# Side-chain swaps in a minibinder for nuclear transport factor 2

The target was nuclear transport factor 2 from Candida/Metschnikowiaceae.

Target sequence: MSVDFNTVATEFCNFYYQQFDNDRSQLGNLYREQSMLTFETSQLQGSKDIVEKLAGLPFAKVAHRISTLDAQPASPQGDILVMVTGELLIDEEQNAQRYSQVFHLIPDGSSYYVFNDIFRLNYS

Starting binder sequence: SFEYKKIAKMSKEEKKELKKEMYEELKELYERLVNDPDANEEYIEQAEELISKLENGEVSDSNLMFFAFQYSLLVRFVKKDEEDKKKNQ

The predicted pose of the binder on its target:
Amino acid sequence: MSVDFNTVATEFCNFYYQQFDNDRSQLGNLYREQSMLTFETSQLQGSKDIVEKLAGLPFAKVAHRISTLDAQPASPQGDILVMVTGELLIDEEQNAQRYSQVFHLIPDGSSYYVFNDIFRLNYS
Amino acid sequence: SFEYKKIAKMSKEEKKELKKEMYEELKELYERLVNDPDANEEYIEQAEELISKLENGEVSDSNLMFFAFQYSLLVRFVKKDEEDKKKNQ
């Protein structure tokens, strides 16, 4: 019963960012009532508040590009820690903004859900 | 890599065909699992869950991309498990 955490992390991040960039209001299935998001300095808990925050971000168009992705087991229980660095293109801006994001993924049936989510724009 | 954003751009008919294709692949994968005495029981349960969602009309246009993600993970897990069993023989 071994799971390839690199395969999970890669597939999750590909799905997550493509769903985010397409329609981030549909991300609710990935969060639970105990899930926490730190988005810059804002901390939110629960699927509803997290999705409202993401849906309310002032982006008309957004595109994520992954630069690096690292994954490892977060514990012996099958949860996964994922670290992403990349670029975020917002609207018609010519210059991408760099970002870092950490996901803590917990197995749930045929999927995973996000227990912790930390997003930071990188200013330098 | 898999391009989930292509699903968002599919026509209604293309989405229907994608669901049909995933259903047939899941049924075939399920048959392989239930006929393998060494199959991972968790994969059998996951296949049953995904098949049930398709049969019960729980896969809408709005959650099709998420369903495809669940499907992709299961297919990758089973393929990897089958490859590992082959290597260890």
């Amino acid at each position: 019963m071994s799971v390839d955490f690199n395969t999970v992390a890669t597939e999750f991040c590909n799905f997550y960012y493509q769903q985010f960039d397409n329609d981030r209001s549909q991300l609710g299935n990935l969060y639970r009532e105990q899930s926490m998001l730190t988005f810059e300095t804002s901390q939110l808990q629960g699927s509803k508040d997290i999705v409202e925050k993401l849906a309310g971000l002032p982006f008309a168009k957004v595109a994520h590009r992954i630069s690096t992705l690292d994954a490892q087991p977060a514990s012996p229980q099958g949860d996964i820690l994922v670290m992403v660095t990349g670029e975020l293109l917002i609207d018609e801006e010519q210059n991408a903004q760099r970002y870092s994001q950490v996901f803590h993924l917990i197995p749930d049936g045929s999927s995973y859900y996000v227990f912790n989510d930390i997003f930071r724009l990188n200013y330098s | 890599s898999f391009e989930y954003k292509k699903i968002a751009k599919m026509s209604k008919e293309e989405k229907k065909e994608l669901k049909k294709e995933m259903y047939e692949e899941l049924k075939e994968l399920y048959e392989r699992l239930v006929n393998d005495p060494d199959a991972n029981e968790e994969y059998i349960e996951q296949a049953e869950e995904l098949i049930s969602k398709l049969e019960n009309g729980e896969v809408s246009d709005s959650n099709l991309m998420f369903f495809a993600f669940q499907y992709s993970l299961l297919v990758r897990f089973v393929k990897k498990d089958e490859e590992d069993k082959k290597k260890n023989q």

Every structure here was computed, and every change in binding reflects a predicted score for the variant's interface rather than a measurement.

Trial 1. S62K, in a binder loop, and S72R, in helix 4, gave a design superior to the start by the score, and it became the running best. S72 had hydrogen-bonded to the target's E11, whereas R72 lay against that glutamate and formed a salt bridge with it. Position 62 only grazed the target's Q26, as serine or as lysine. The new charge pair was the likelier source of the gain, although the swaps were not tested apart.

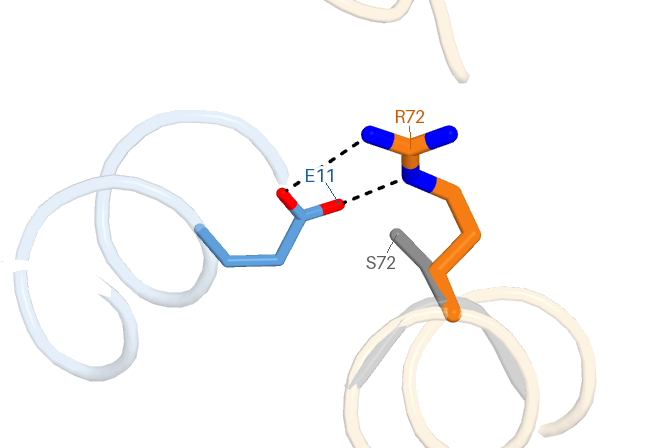
S72R beside the target's E11, with the old side chain in gray, the new one in orange and the target in blue. In every panel, a dashed line is a polar contact in that particular model; some don't hold up in repeat predictions, and the text doesn't count them.

Trial 2. E42D, in helix 3, was comparable to the running best by the score and was not kept. Neither residue made a lasting contact with the target, so shortening the side chain while preserving its charge had little to disturb.

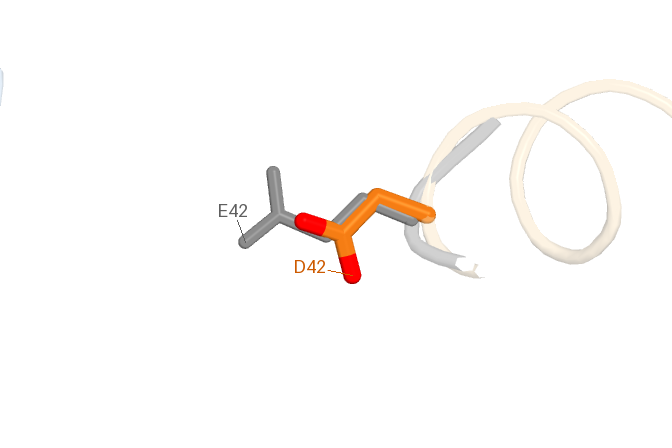
E42D, with no target residue near enough to be drawn.

Trial 3. Q46H in helix 3 and F69Q in helix 4 proved far inferior by the score and were discarded. F69 had rested against the target's E11, F12 and F15, but glutamine reached only F15. H46 hydrogen-bonded to the target's S110 while giving up the contacts Q46 had made with G109. The binder shifted, forming new contacts at S110 and S111 but losing others, including a backbone hydrogen bond to Q18. Placing a polar amide where a ring had met two target phenylalanines plausibly accounted for much of the decline.

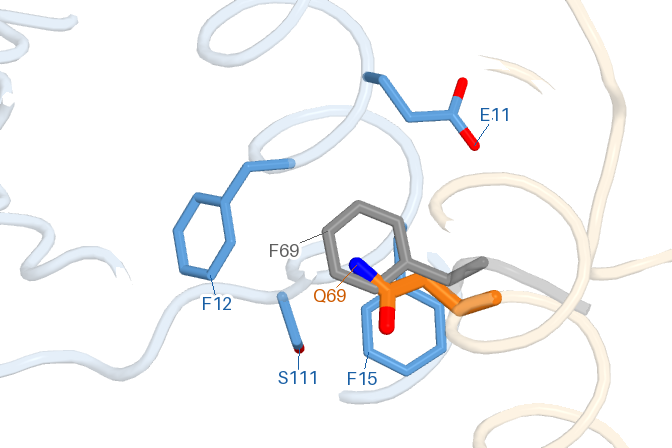
F69Q with the target's E11, F12, F15 and S111.

Trial 4. With Q46L in helix 3 and M65L in helix 4, the design was inferior by the score, and neither swap was retained. L46 still touched the target's S110, but its hydrocarbon side chain could not replace the glutamine's hydrogen bond to the G109 backbone. L65 kept methionine's contacts with the target's F15 and Q19 and added Q18. Meanwhile, binder residues F2, Y4 and K5 all lost their backbone hydrogen bonds to Q18. The branched leucine may have disturbed that arrangement, though either swap could have been responsible.

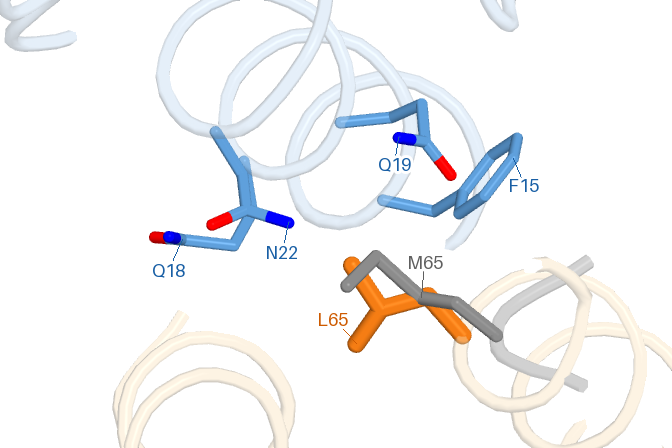
M65L with the target's F15, Q18, Q19 and N22.

Trial 5. E49L in helix 3, paired with F69M in helix 4, left the design far inferior by the score, so the running best stood. E49 had hydrogen-bonded to the target's S110, while leucine made no stable contact. M69 touched only F15 of the three target residues that phenylalanine had covered. The binder's L50 and L73 also parted from S110 and Y112, respectively. Since methionine is nonpolar too, the result suggested that position 69 needed the breadth of a ring, with the caveat that polar contacts were lost at the same time.

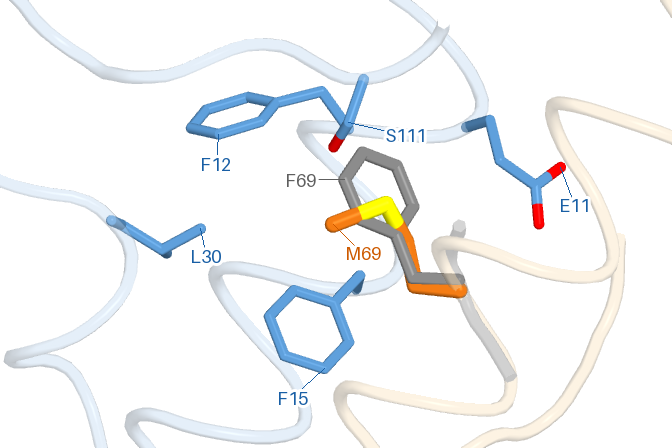
F69M with the target's E11, F12, F15, L30 and S111.

Trial 6. R76I and F77L, neighbors in helix 4, were together superior by the score, and both entered the running best. I76 gave up arginine's salt bridge to the target's E11 but lay against both T7 and E11. L77 met the target's S110, whereas phenylalanine had touched V3 and V8. Contacts from helix 3 were rearranged: E49 and L50 left S110, Y43 reached it, and E42 met G109. The binder's K62 also settled against Q26. With R72 already paired to E11, a second arginine may have been dispensable, and the smaller side chains may have let the helices seat better.

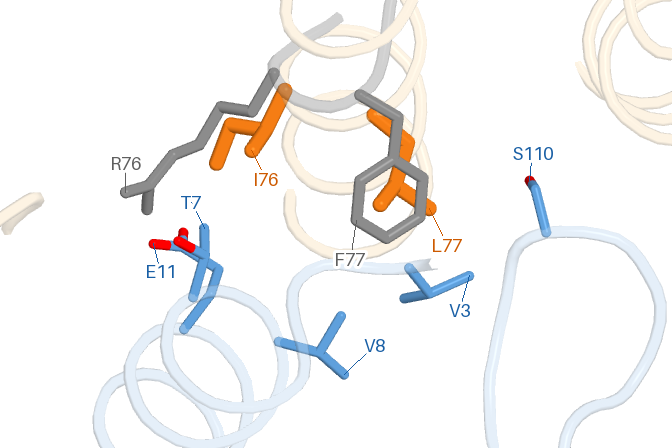
R76I and F77L with the target's V3, T7, V8, E11 and S110.

Trial 7. By the score, S1N at the binder's N-terminus was level with the running best, and it was left out. Asparagine made fuller contact with the target's N14, which serine had only brushed. Chain ends are often mobile, which may explain why the added contact counted for so little.

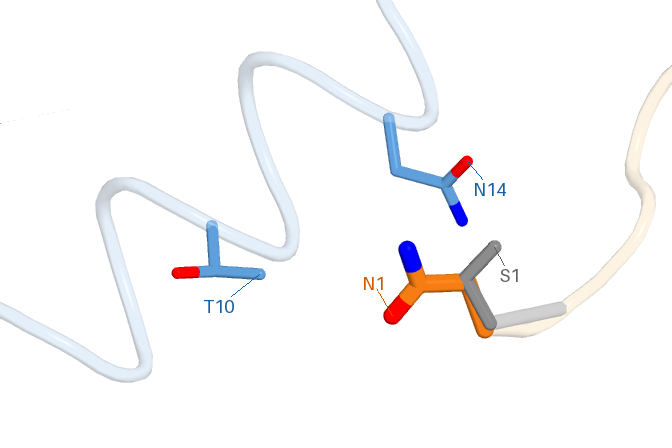
S1N with the target's T10 and N14.

Trial 8. The helix 4 swaps F69D and L73I were far inferior by the score and were dropped. F69 had covered the target's E11, F12 and F15, and L73 had touched V8, S111 and Y112. The variant could not be placed reliably on the target, so its contacts were unknown. Aspartate would have brought a negative charge next to E11 and two aromatic rings, an unfavorable setting, while isoleucine's branch near the backbone may have altered the fit at 73.

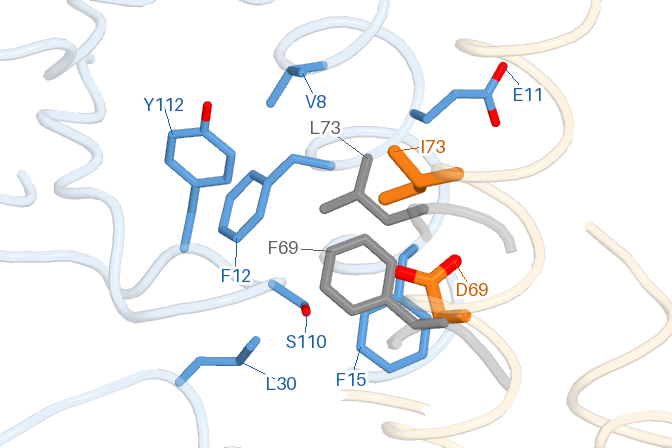
F69D and L73I with the target's V8, E11, F12, F15, L30, S110 and Y112.

Trial 9. F66Y, in helix 4, came out equivalent by the score, and phenylalanine stayed. Both rings lay against the target's F15, N29 and L30. The added hydroxyl was accommodated but found no hydrogen-bond partner on the target.

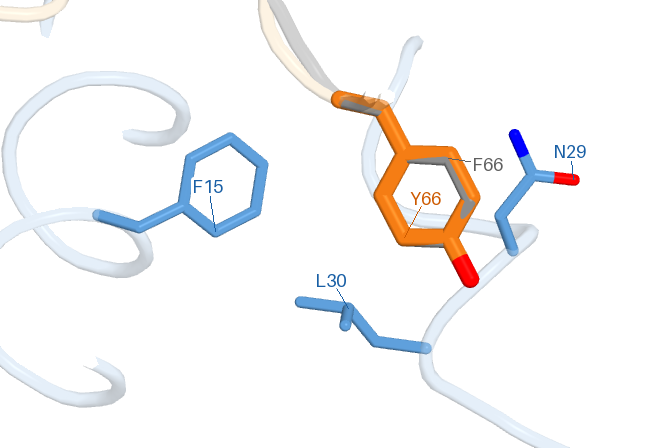
F66Y with the target's F15, N29 and L30.

Trial 10. I76E, in helix 4, was neither superior nor inferior by the score and was not adopted. Glutamate lost isoleucine's contact with the target's T7 and brought a like charge close to E11. The binder's Y4 let go of E11 and E42 left G109, but E49 and L50 returned to S110 and L77 reached T7. Those gains may have offset the expected repulsion. In any case, position 76 appeared fairly tolerant.

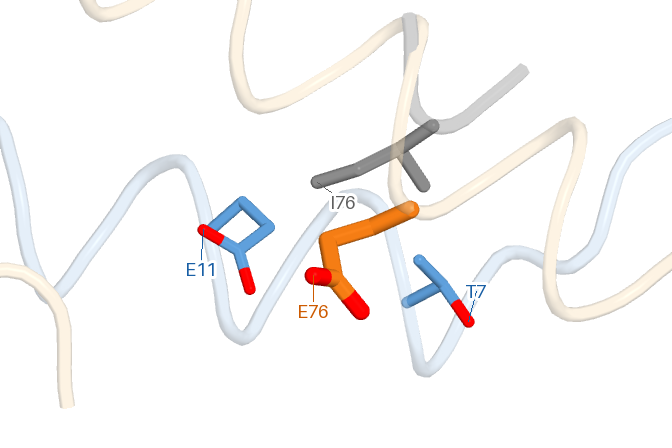
I76E with the target's T7 and E11.

Trial 11. The loop swap K62Q was on a par with the running best by the score, and lysine remained. Contact with the target's Q26 became marginal. Neither that contact nor the positive charge seemed important, which supported the inference that S72R had supplied the gain in trial 1.

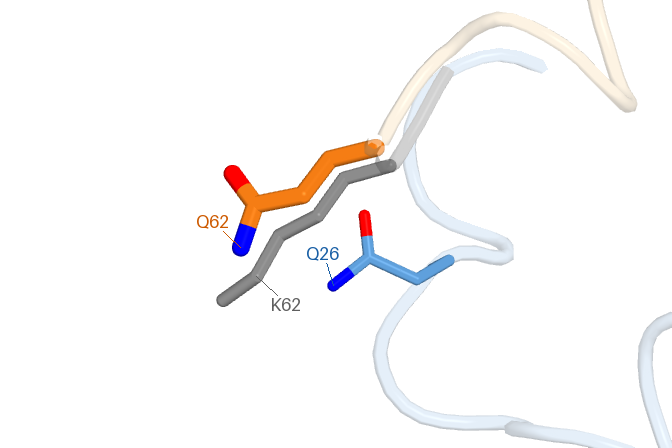
K62Q with the target's Q26.

Trial 12. M22L, in helix 2, was superior by the score and was carried into the running best. Neither methionine nor leucine held a contact with the target. Elsewhere, the binder's D84 gained a hydrogen bond to the backbone of the target's S2, and E42 exchanged its contact with G109 for a backbone hydrogen bond to S110. Leucine may have adjusted the binder's internal packing, but no direct contact explained the gain.

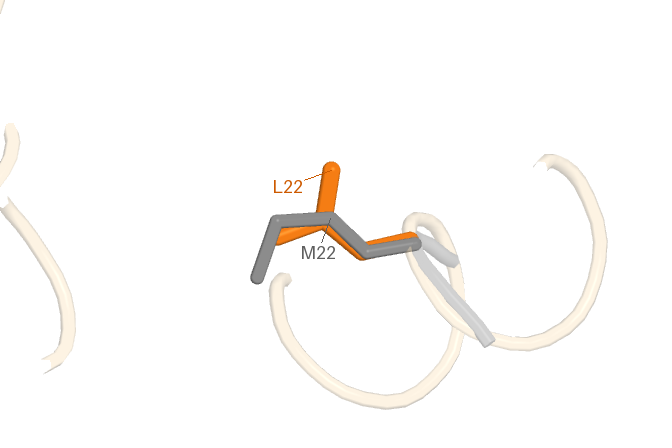
M22L, with no target residue near enough to be drawn.

Trial 13. F2M in the N-terminal loop and Y4H in helix 1 made the design inferior by the score, and both were set aside. Y4 had hydrogen-bonded to the target's E11 and lain along E11, N14, F15 and Q18, and the backbones of F2 and Y4 had both bonded to Q18. Neither replacement kept a persistent contact. New contacts from the binder's A8 to N22 and M65 to Q18 evidently did not compensate. Histidine, being shorter and more polar than tyrosine, probably could not span the same stretch of target helix, though F2M may have contributed.

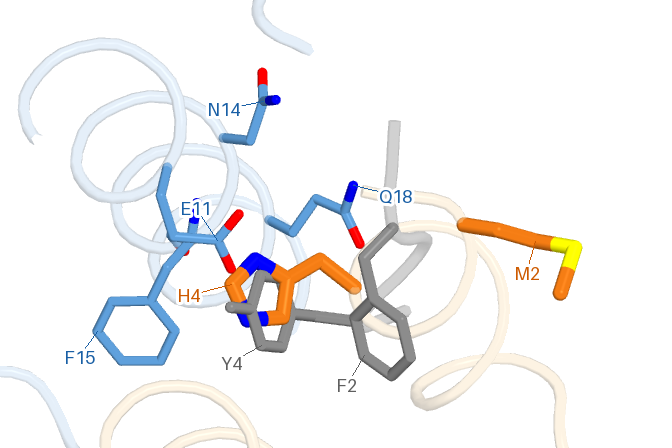
F2M and Y4H with the target's E11, N14, F15 and Q18.

Trial 14. F66Y, tried again now that the running best carried M22L, was once more equivalent by the score and was not kept. Tyrosine touched the target's F15 and N29 but no longer L30, and the binder's L77 lost contact with V3. These small losses carried no evident predicted cost.

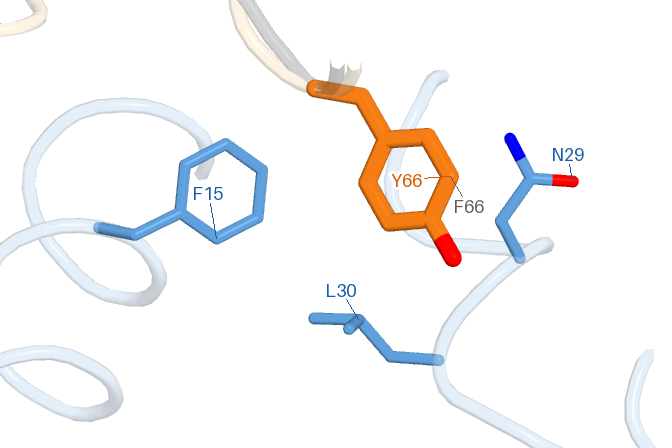
F66Y with the target's F15, N29 and L30.

Trial 15. L74A and L77F, both in helix 4, matched the running best by the score and were not taken forward. Alanine gave up only a glancing contact with the target's S110. F77 kept V3 and traded S110 for Y112. The binder's Q46 regained its hydrogen bond to G109, while E42 and Y43 left S110 and D81 left the target's M1. A large ring at 77 was thus acceptable, at least alongside A74.

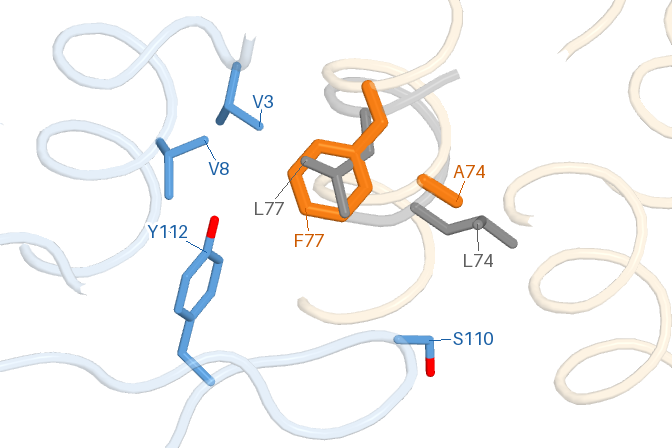
L74A and L77F with the target's V3, V8, S110 and Y112.

Trial 16. For L77H and K80A in helix 4, the score was essentially unchanged, and the running best stood. H77 kept leucine's contacts with the target's V3 and S110 and added hydrogen bonds to the S110 backbone and Y112. A80 retained V3 but could not reach S2 and D4 as lysine had. The binder's L73 gained contact with E11, while E42 and Q46 left S110 and D81 left M1. The gains and losses may have canceled.

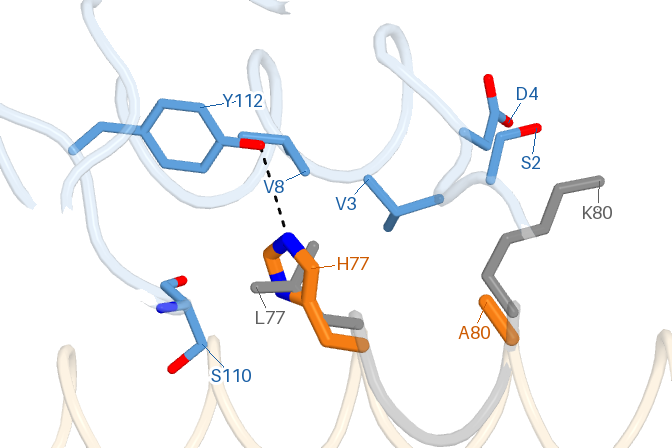
L77H and K80A with the target's S2, V3, D4, V8, S110 and Y112.

The best design overall came from trial 12 and carried M22L, S62K, S72R, R76I and F77L. It was far superior to the start by the score, and its interface was predicted with confidence.

Final binder sequence: SFEYKKIAKMSKEEKKELKKELYEELKELYERLVNDPDANEEYIEQAEELISKLENGEVSDKNLMFFAFQYRLLVILVKKDEEDKKKNQ

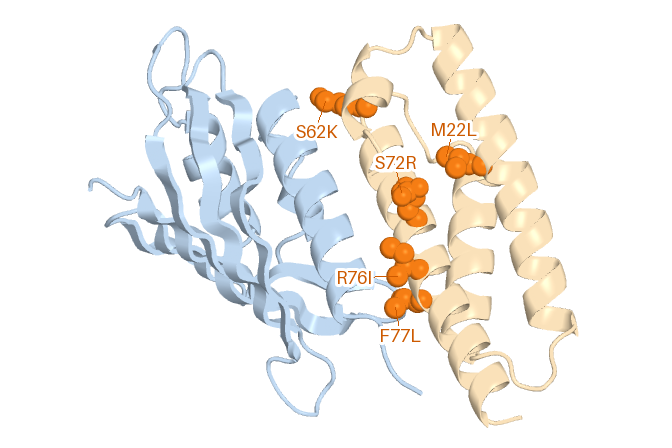
The final complex, with the target in pale blue, the binder in pale orange and the side chains that differ from the start as orange spheres.

The predictions favored a binder that covered the target helix bearing E11, F12, F15 and Q18. On the binder, this called for phenylalanine at 69, an aromatic ring at 66, arginine at 72 to pair with E11, and tyrosine at 4, with the N-terminal backbone free to hydrogen-bond to Q18. M65 and L73 supplied nonpolar contacts on either side, and leucine at 22 helped indirectly. Isoleucine at 76 and leucine at 77 were favored as a pair, although both positions accepted other residues, and positions 1, 42 and 62 were indifferent to the swaps tried.

The predictions most strongly disfavored designs that replaced the ring at 69 with a flexible, polar or acidic side chain. They also disfavored Y4H with F2M, and Q46L with M65L, both of which broke backbone hydrogen bonds to the target's Q18. All of these losses came from paired swaps, so the share of each residue remained an inference.